# Single mutations in a nanobody modelled against a fungal ester cyclase

The starting design was a nanobody (VHH) set against an ester cyclase from Omphalotaceae, possibly one domain of the protein. All structures and outcomes described here were computed, with each predicted complex scored at its interface, and none was measured.

Target sequence: MDTTALEAHYRRYISYLNGKKVHDLGDFVHEELIYNGKSMTRDDYQNYIADDFERIPDLYFDIHHLVASGNLVACRIEFNCTPSKEFRGHSPNGKKISFVEHVFYRFDESGRIREVWSLLDDPAIAAQMAS

Starting nanobody: QVQLQESGGGLVQAGGSLRLSCAASGTVKNILFLGWYRQAPGKERELVAGIDMLFNTKYADSVKSRFTISRDNAKNTVYLQMNSLKPEDTAVYYCAARVSGEKTYKYWGQGTQVTVSS

Residues are numbered sequentially along each chain, without an antibody numbering scheme. The nanobody's CDR1 lay along the target's strand at K38 to M40, and L32 reached the helix bearing D44 and Y48. CDR2 packed around target Y35 and Y48, formed a salt bridge with R55 and hydrogen-bonded to the loop from E86 to G89. In CDR3, the backbone of G101 bonded to target D44. Each round was compared with the parent sequence, the best design up to that point.

## 1. S to H at position 100

S100, in the nanobody's CDR3, only grazed target S39, M40 and D44. With histidine there, the design ranked far worse. No reliable pose emerged, possibly because the ring needed more room than the site offered.

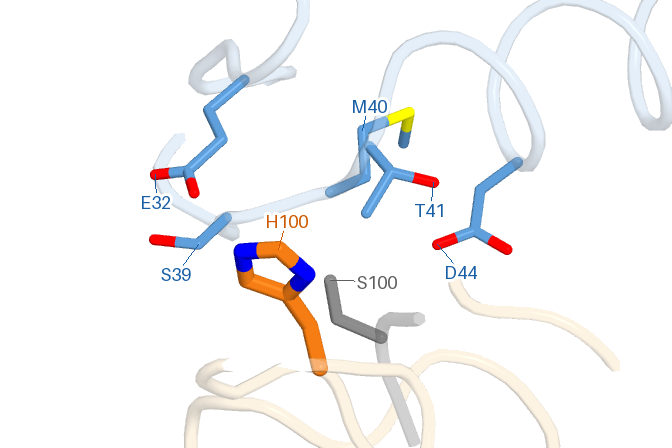
S to H at position 100 near target S39, M40 and D44, with the old side chain gray, the new one orange and target residues blue. These views use one predicted model apiece and draw its polar contacts as dashes; only those that persist from model to model count as bonds in the text.

## 2. S to L at position 100

The same serine, in light contact with target S39, M40 and D44, became leucine. This variant was a much poorer predicted binder, and its placement was again uncertain. Since a polar ring and an aliphatic side chain both fared badly, size was a plausible shared cause.

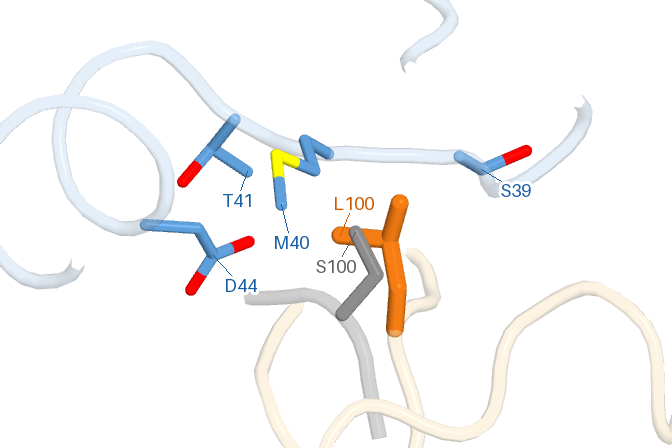
S to L at position 100, laid onto the earlier pose, with target S39, M40, T41 and D44.

## 3. N to T at position 56

In CDR2, N56 packed against target R55 and R88 and hydrogen-bonded to the R88 backbone. Threonine was predicted to impair binding severely. The complex could not be modelled with confidence, and the shorter, branched side chain may have been unable to reach that backbone.

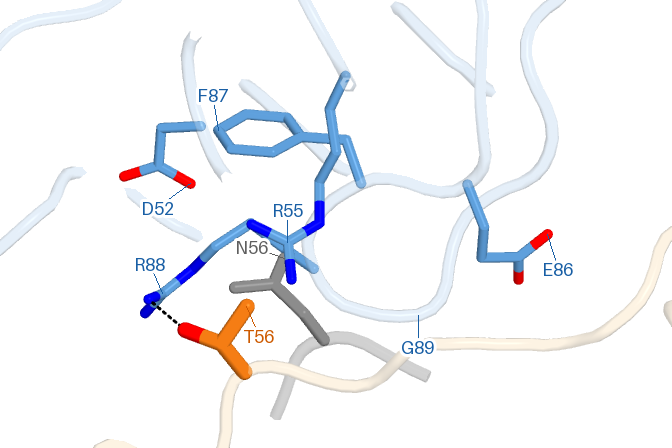
N to T at position 56, with target R55 and the loop from E86 to G89.

## 4. K to S at position 29

K29 of CDR1 formed a backbone-to-backbone hydrogen bond with target S39. The serine variant ranked about level with the parent sequence and was not kept. The bond persisted, as expected for a main-chain contact, although nanobody Y59 lost its packing against target E86.

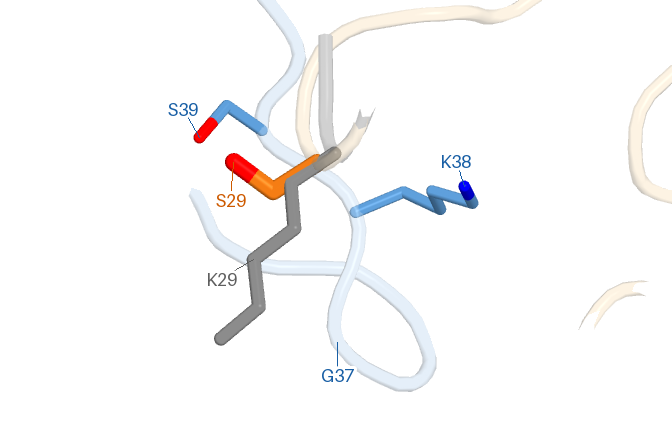
K to S at position 29, with target G37, K38 and S39.

## 5. N to D at position 56

This mutation replaced the asparagine that rested against target R55 and R88 and bonded to the R88 backbone. The result was greatly inferior by the score, with no dependable pose. Aspartate has nearly the same shape and might seem suited to two arginines, but it cannot donate a hydrogen bond. Together with round 3, this suggested that the site needed a donor with asparagine's reach.

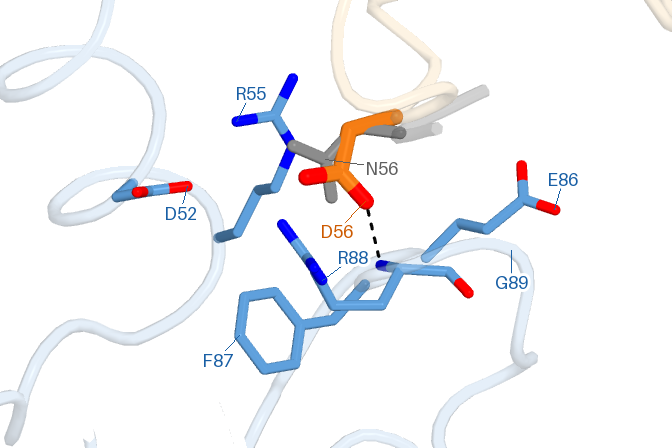
N to D at position 56, with target R55, R88 and their neighbors.

## 6. V to H at position 28

V28, in CDR1, hydrogen-bonded through its backbone to target K38. The histidine variant ranked worse. It held no stable contact with the target at this position, so the larger side chain may have shifted the loop and drawn its backbone away.

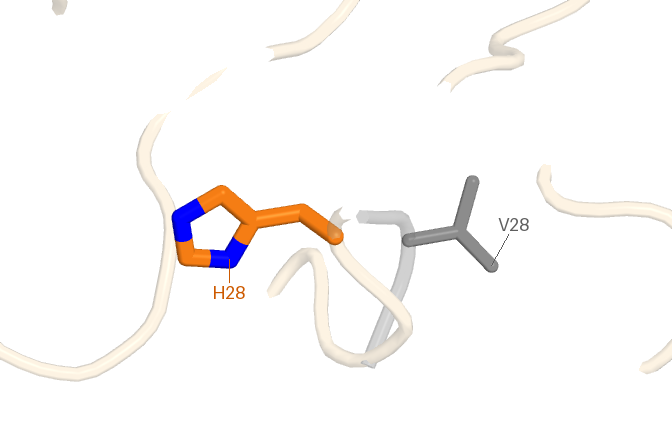
V to H at position 28, with the old binder laid onto the new pose and no target residue close enough to draw.

## 7. K to N at position 29

Asparagine replaced the lysine whose backbone paired with that of target S39. The variant was a better predicted binder and became the parent sequence. The same backbone bond remained, so the contacts did not explain the gain. Removing a positive charge near target K38 was unlikely to be the whole reason, because serine had done that without benefit.

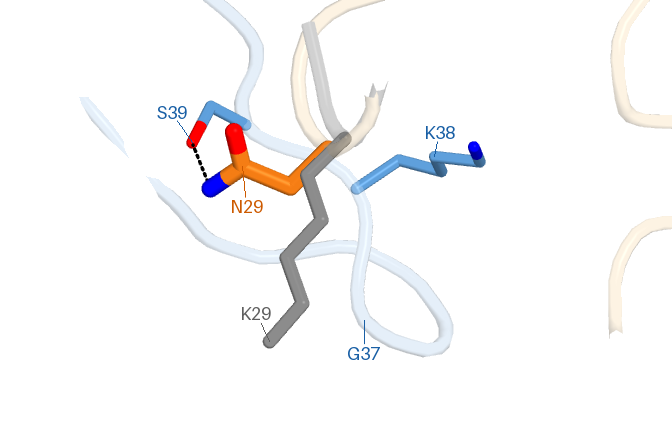
K to N at position 29, with target G37, K38 and S39.

## 8. D to K at position 52

The nanobody's D52, in CDR2, packed against target Y48 and formed a salt bridge with R55. Reversing its charge was predicted to impair binding greatly, and no convincing pose was found. Lysine presumably turned the attraction to R55 into repulsion.

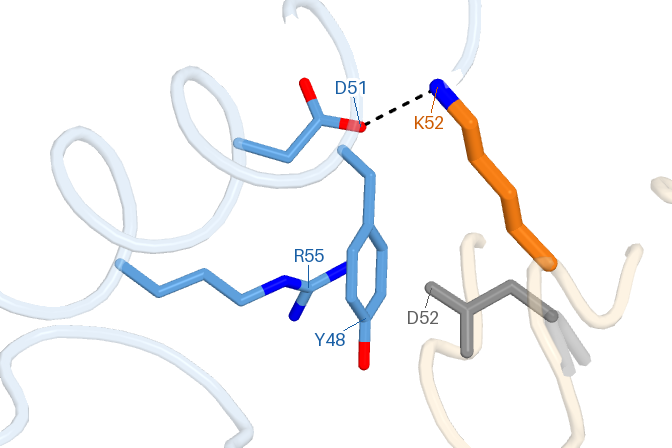
D to K at nanobody position 52, with target Y48, D51 and R55.

## 9. V to T at position 28

Threonine replaced the valine whose backbone bonded to target K38. The ranking was essentially unchanged, and the parent sequence stood. T28 kept the bond, probably because its small, branched shape supported the loop much as valine did.

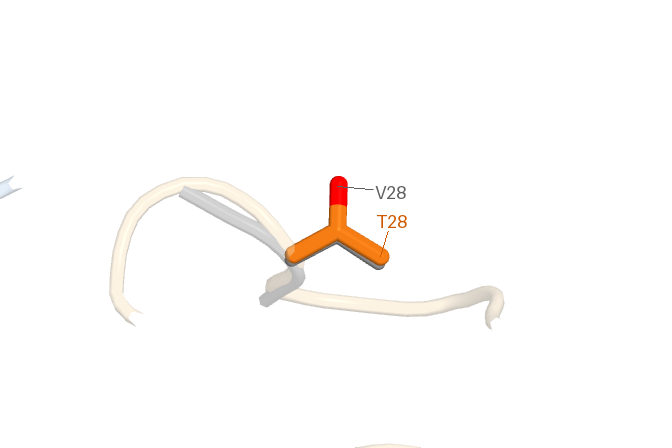
V to T at position 28, with no target residue near enough to be shown.

## 10. N to R at position 30

N30 of CDR1 made only marginal contact with target S39. The arginine variant proved superior by the score and was carried forward alongside N29. R30 likewise just brushed S39, leaving no new contact to account for the improvement.

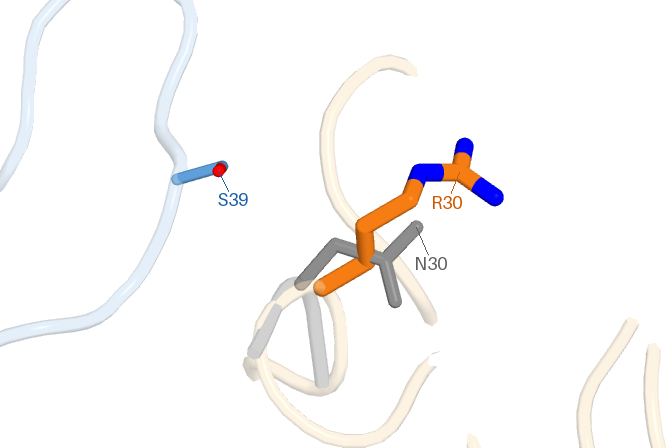
N to R at position 30, with target S39.

## 11. E to K at position 102

E102, in CDR3, had no persistent contact with the target. The lysine variant ranked far worse. K102 also stayed clear of the target, but other contacts shifted. Nanobody R30 gained a salt bridge with target E32 and packing against S39, and S100 bonded to target D44. Meanwhile, nanobody F33 lost its packing on Y48, and G101 lost its backbone bond to D44. The charge reversal may have acted indirectly by repositioning CDR3.

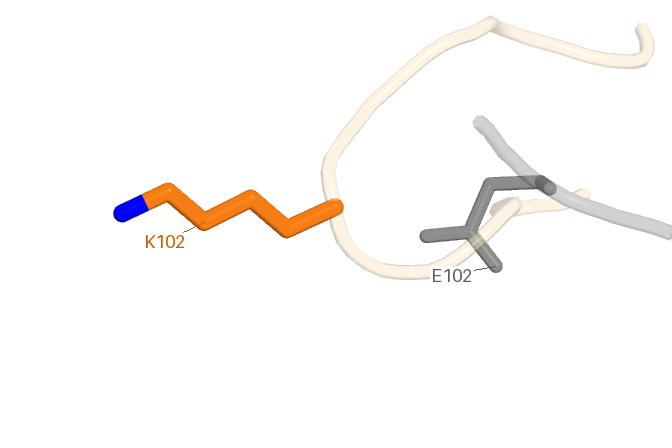
E to K at position 102, with the old binder laid onto the new pose and no target residue within drawing range.

## 12. M to W at position 53

M53 of CDR2 nestled among target Y35, K38, M40 and Y48, and its backbone bonded to Y48. Tryptophan made the design a poorer predicted binder. It touched the same four residues but lacked the bond, while nanobody F33 and L54 lost their packing against target Y48 and Y35, respectively. New hydrogen bonds, from nanobody R98 to Y48 and from S100 to the S39 backbone, did not compensate. The bulky ring probably displaced its neighbors.

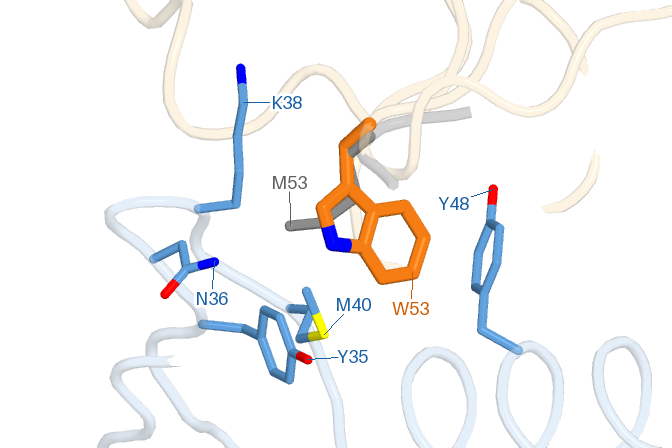
M to W at position 53, with target Y35, K38, M40 and Y48.

## 13. M to Y at position 53

Tyrosine replaced the same methionine, which contacted target Y35, K38, M40 and Y48. The variant was markedly inferior by the score. Y53 retained all four packing partners, but the backbone bond to Y48 disappeared, as did nanobody L54's packing against Y48. Tyrosine fared worse than the larger tryptophan, so shape and flexibility likely mattered in addition to volume.

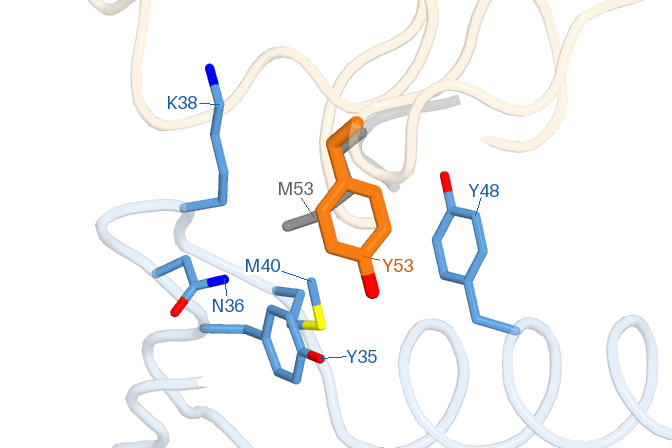
Tyrosine in place of M53, with target Y35, K38, M40 and Y48.

## 14. F to E at position 33

F33, in CDR1, packed against target Y48. Glutamate was predicted to improve binding, and the mutation joined N29 and R30 in the parent sequence. E33 made no lasting contact with the target, so the aromatic packing appeared dispensable, but the contacts offered no reason for the gain.

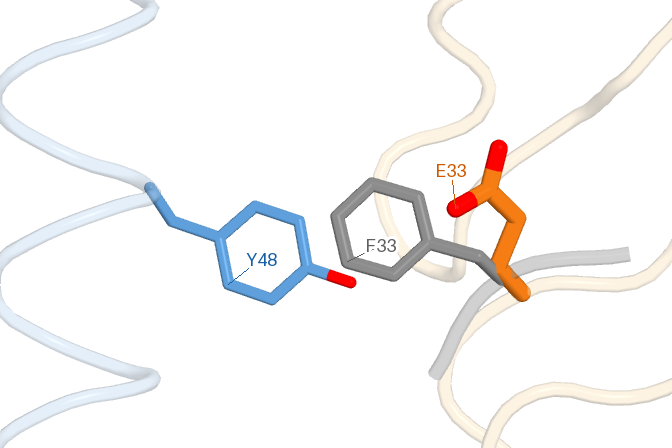
F to E at position 33, with target Y48.

## 15. V to T at position 28

The valine that bonded through its backbone to target K38 was again changed to threonine, now with R30 and E33 present. The two designs ranked about equally, and valine stayed. As in round 9, the bond survived, consistent with shape mattering more than polarity here.

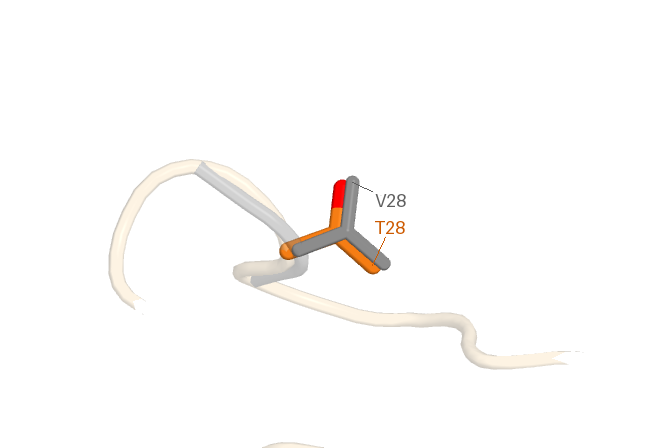
V to T at position 28, with no target residue close enough to appear.

## The best design and what the target favored

The best design came from round 14 and carried three CDR1 mutations: K to N at position 29, N to R at position 30 and F to E at position 33. It was a far better predicted binder than the starting design, and its interface was modelled with confidence.

Final nanobody: QVQLQESGGGLVQAGGSLRLSCAASGTVNRILELGWYRQAPGKERELVAGIDMLFNTKYADSVKSRFTISRDNAKNTVYLQMNSLKPEDTAVYYCAARVSGEKTYKYWGQGTQVTVSS

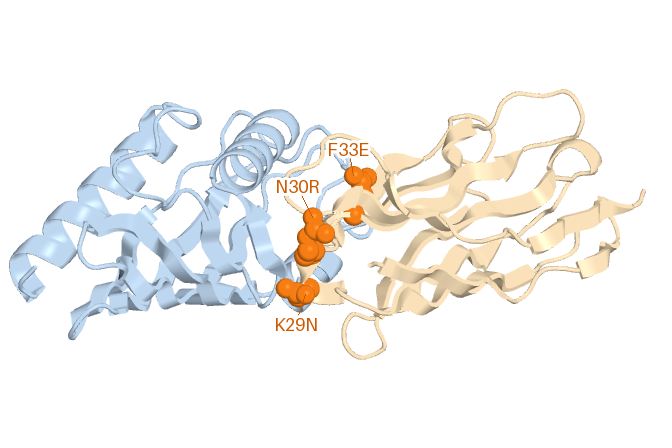
The final complex, with the target pale blue, the nanobody pale orange and the side chains that differ from the start as orange spheres.

CDR2 carried much of the modelled interface. The predictions favored an acidic nanobody residue at position 52 facing target R55, a flexible methionine at 53 among Y35, K38, M40 and Y48, and asparagine at 56 bonding to the R88 backbone. Nanobody L32 and L54 supplied hydrophobic packing, while F55, T57 and G101 bonded to target G89, E86 and D44, respectively, though none of these five was varied.

Along the target's strand, the predictions favored backbone hydrogen bonds from a small, branched residue at nanobody position 28 and from asparagine at 29, which gained a second bond to S39 in the final model. They also preferred arginine at 30 and glutamate at 33, for reasons the contacts left open. They disfavored larger side chains at 28 and 100, aromatic rings at 53, threonine or aspartate at 56, and lysine in place of the acidic residues at 52 and 102.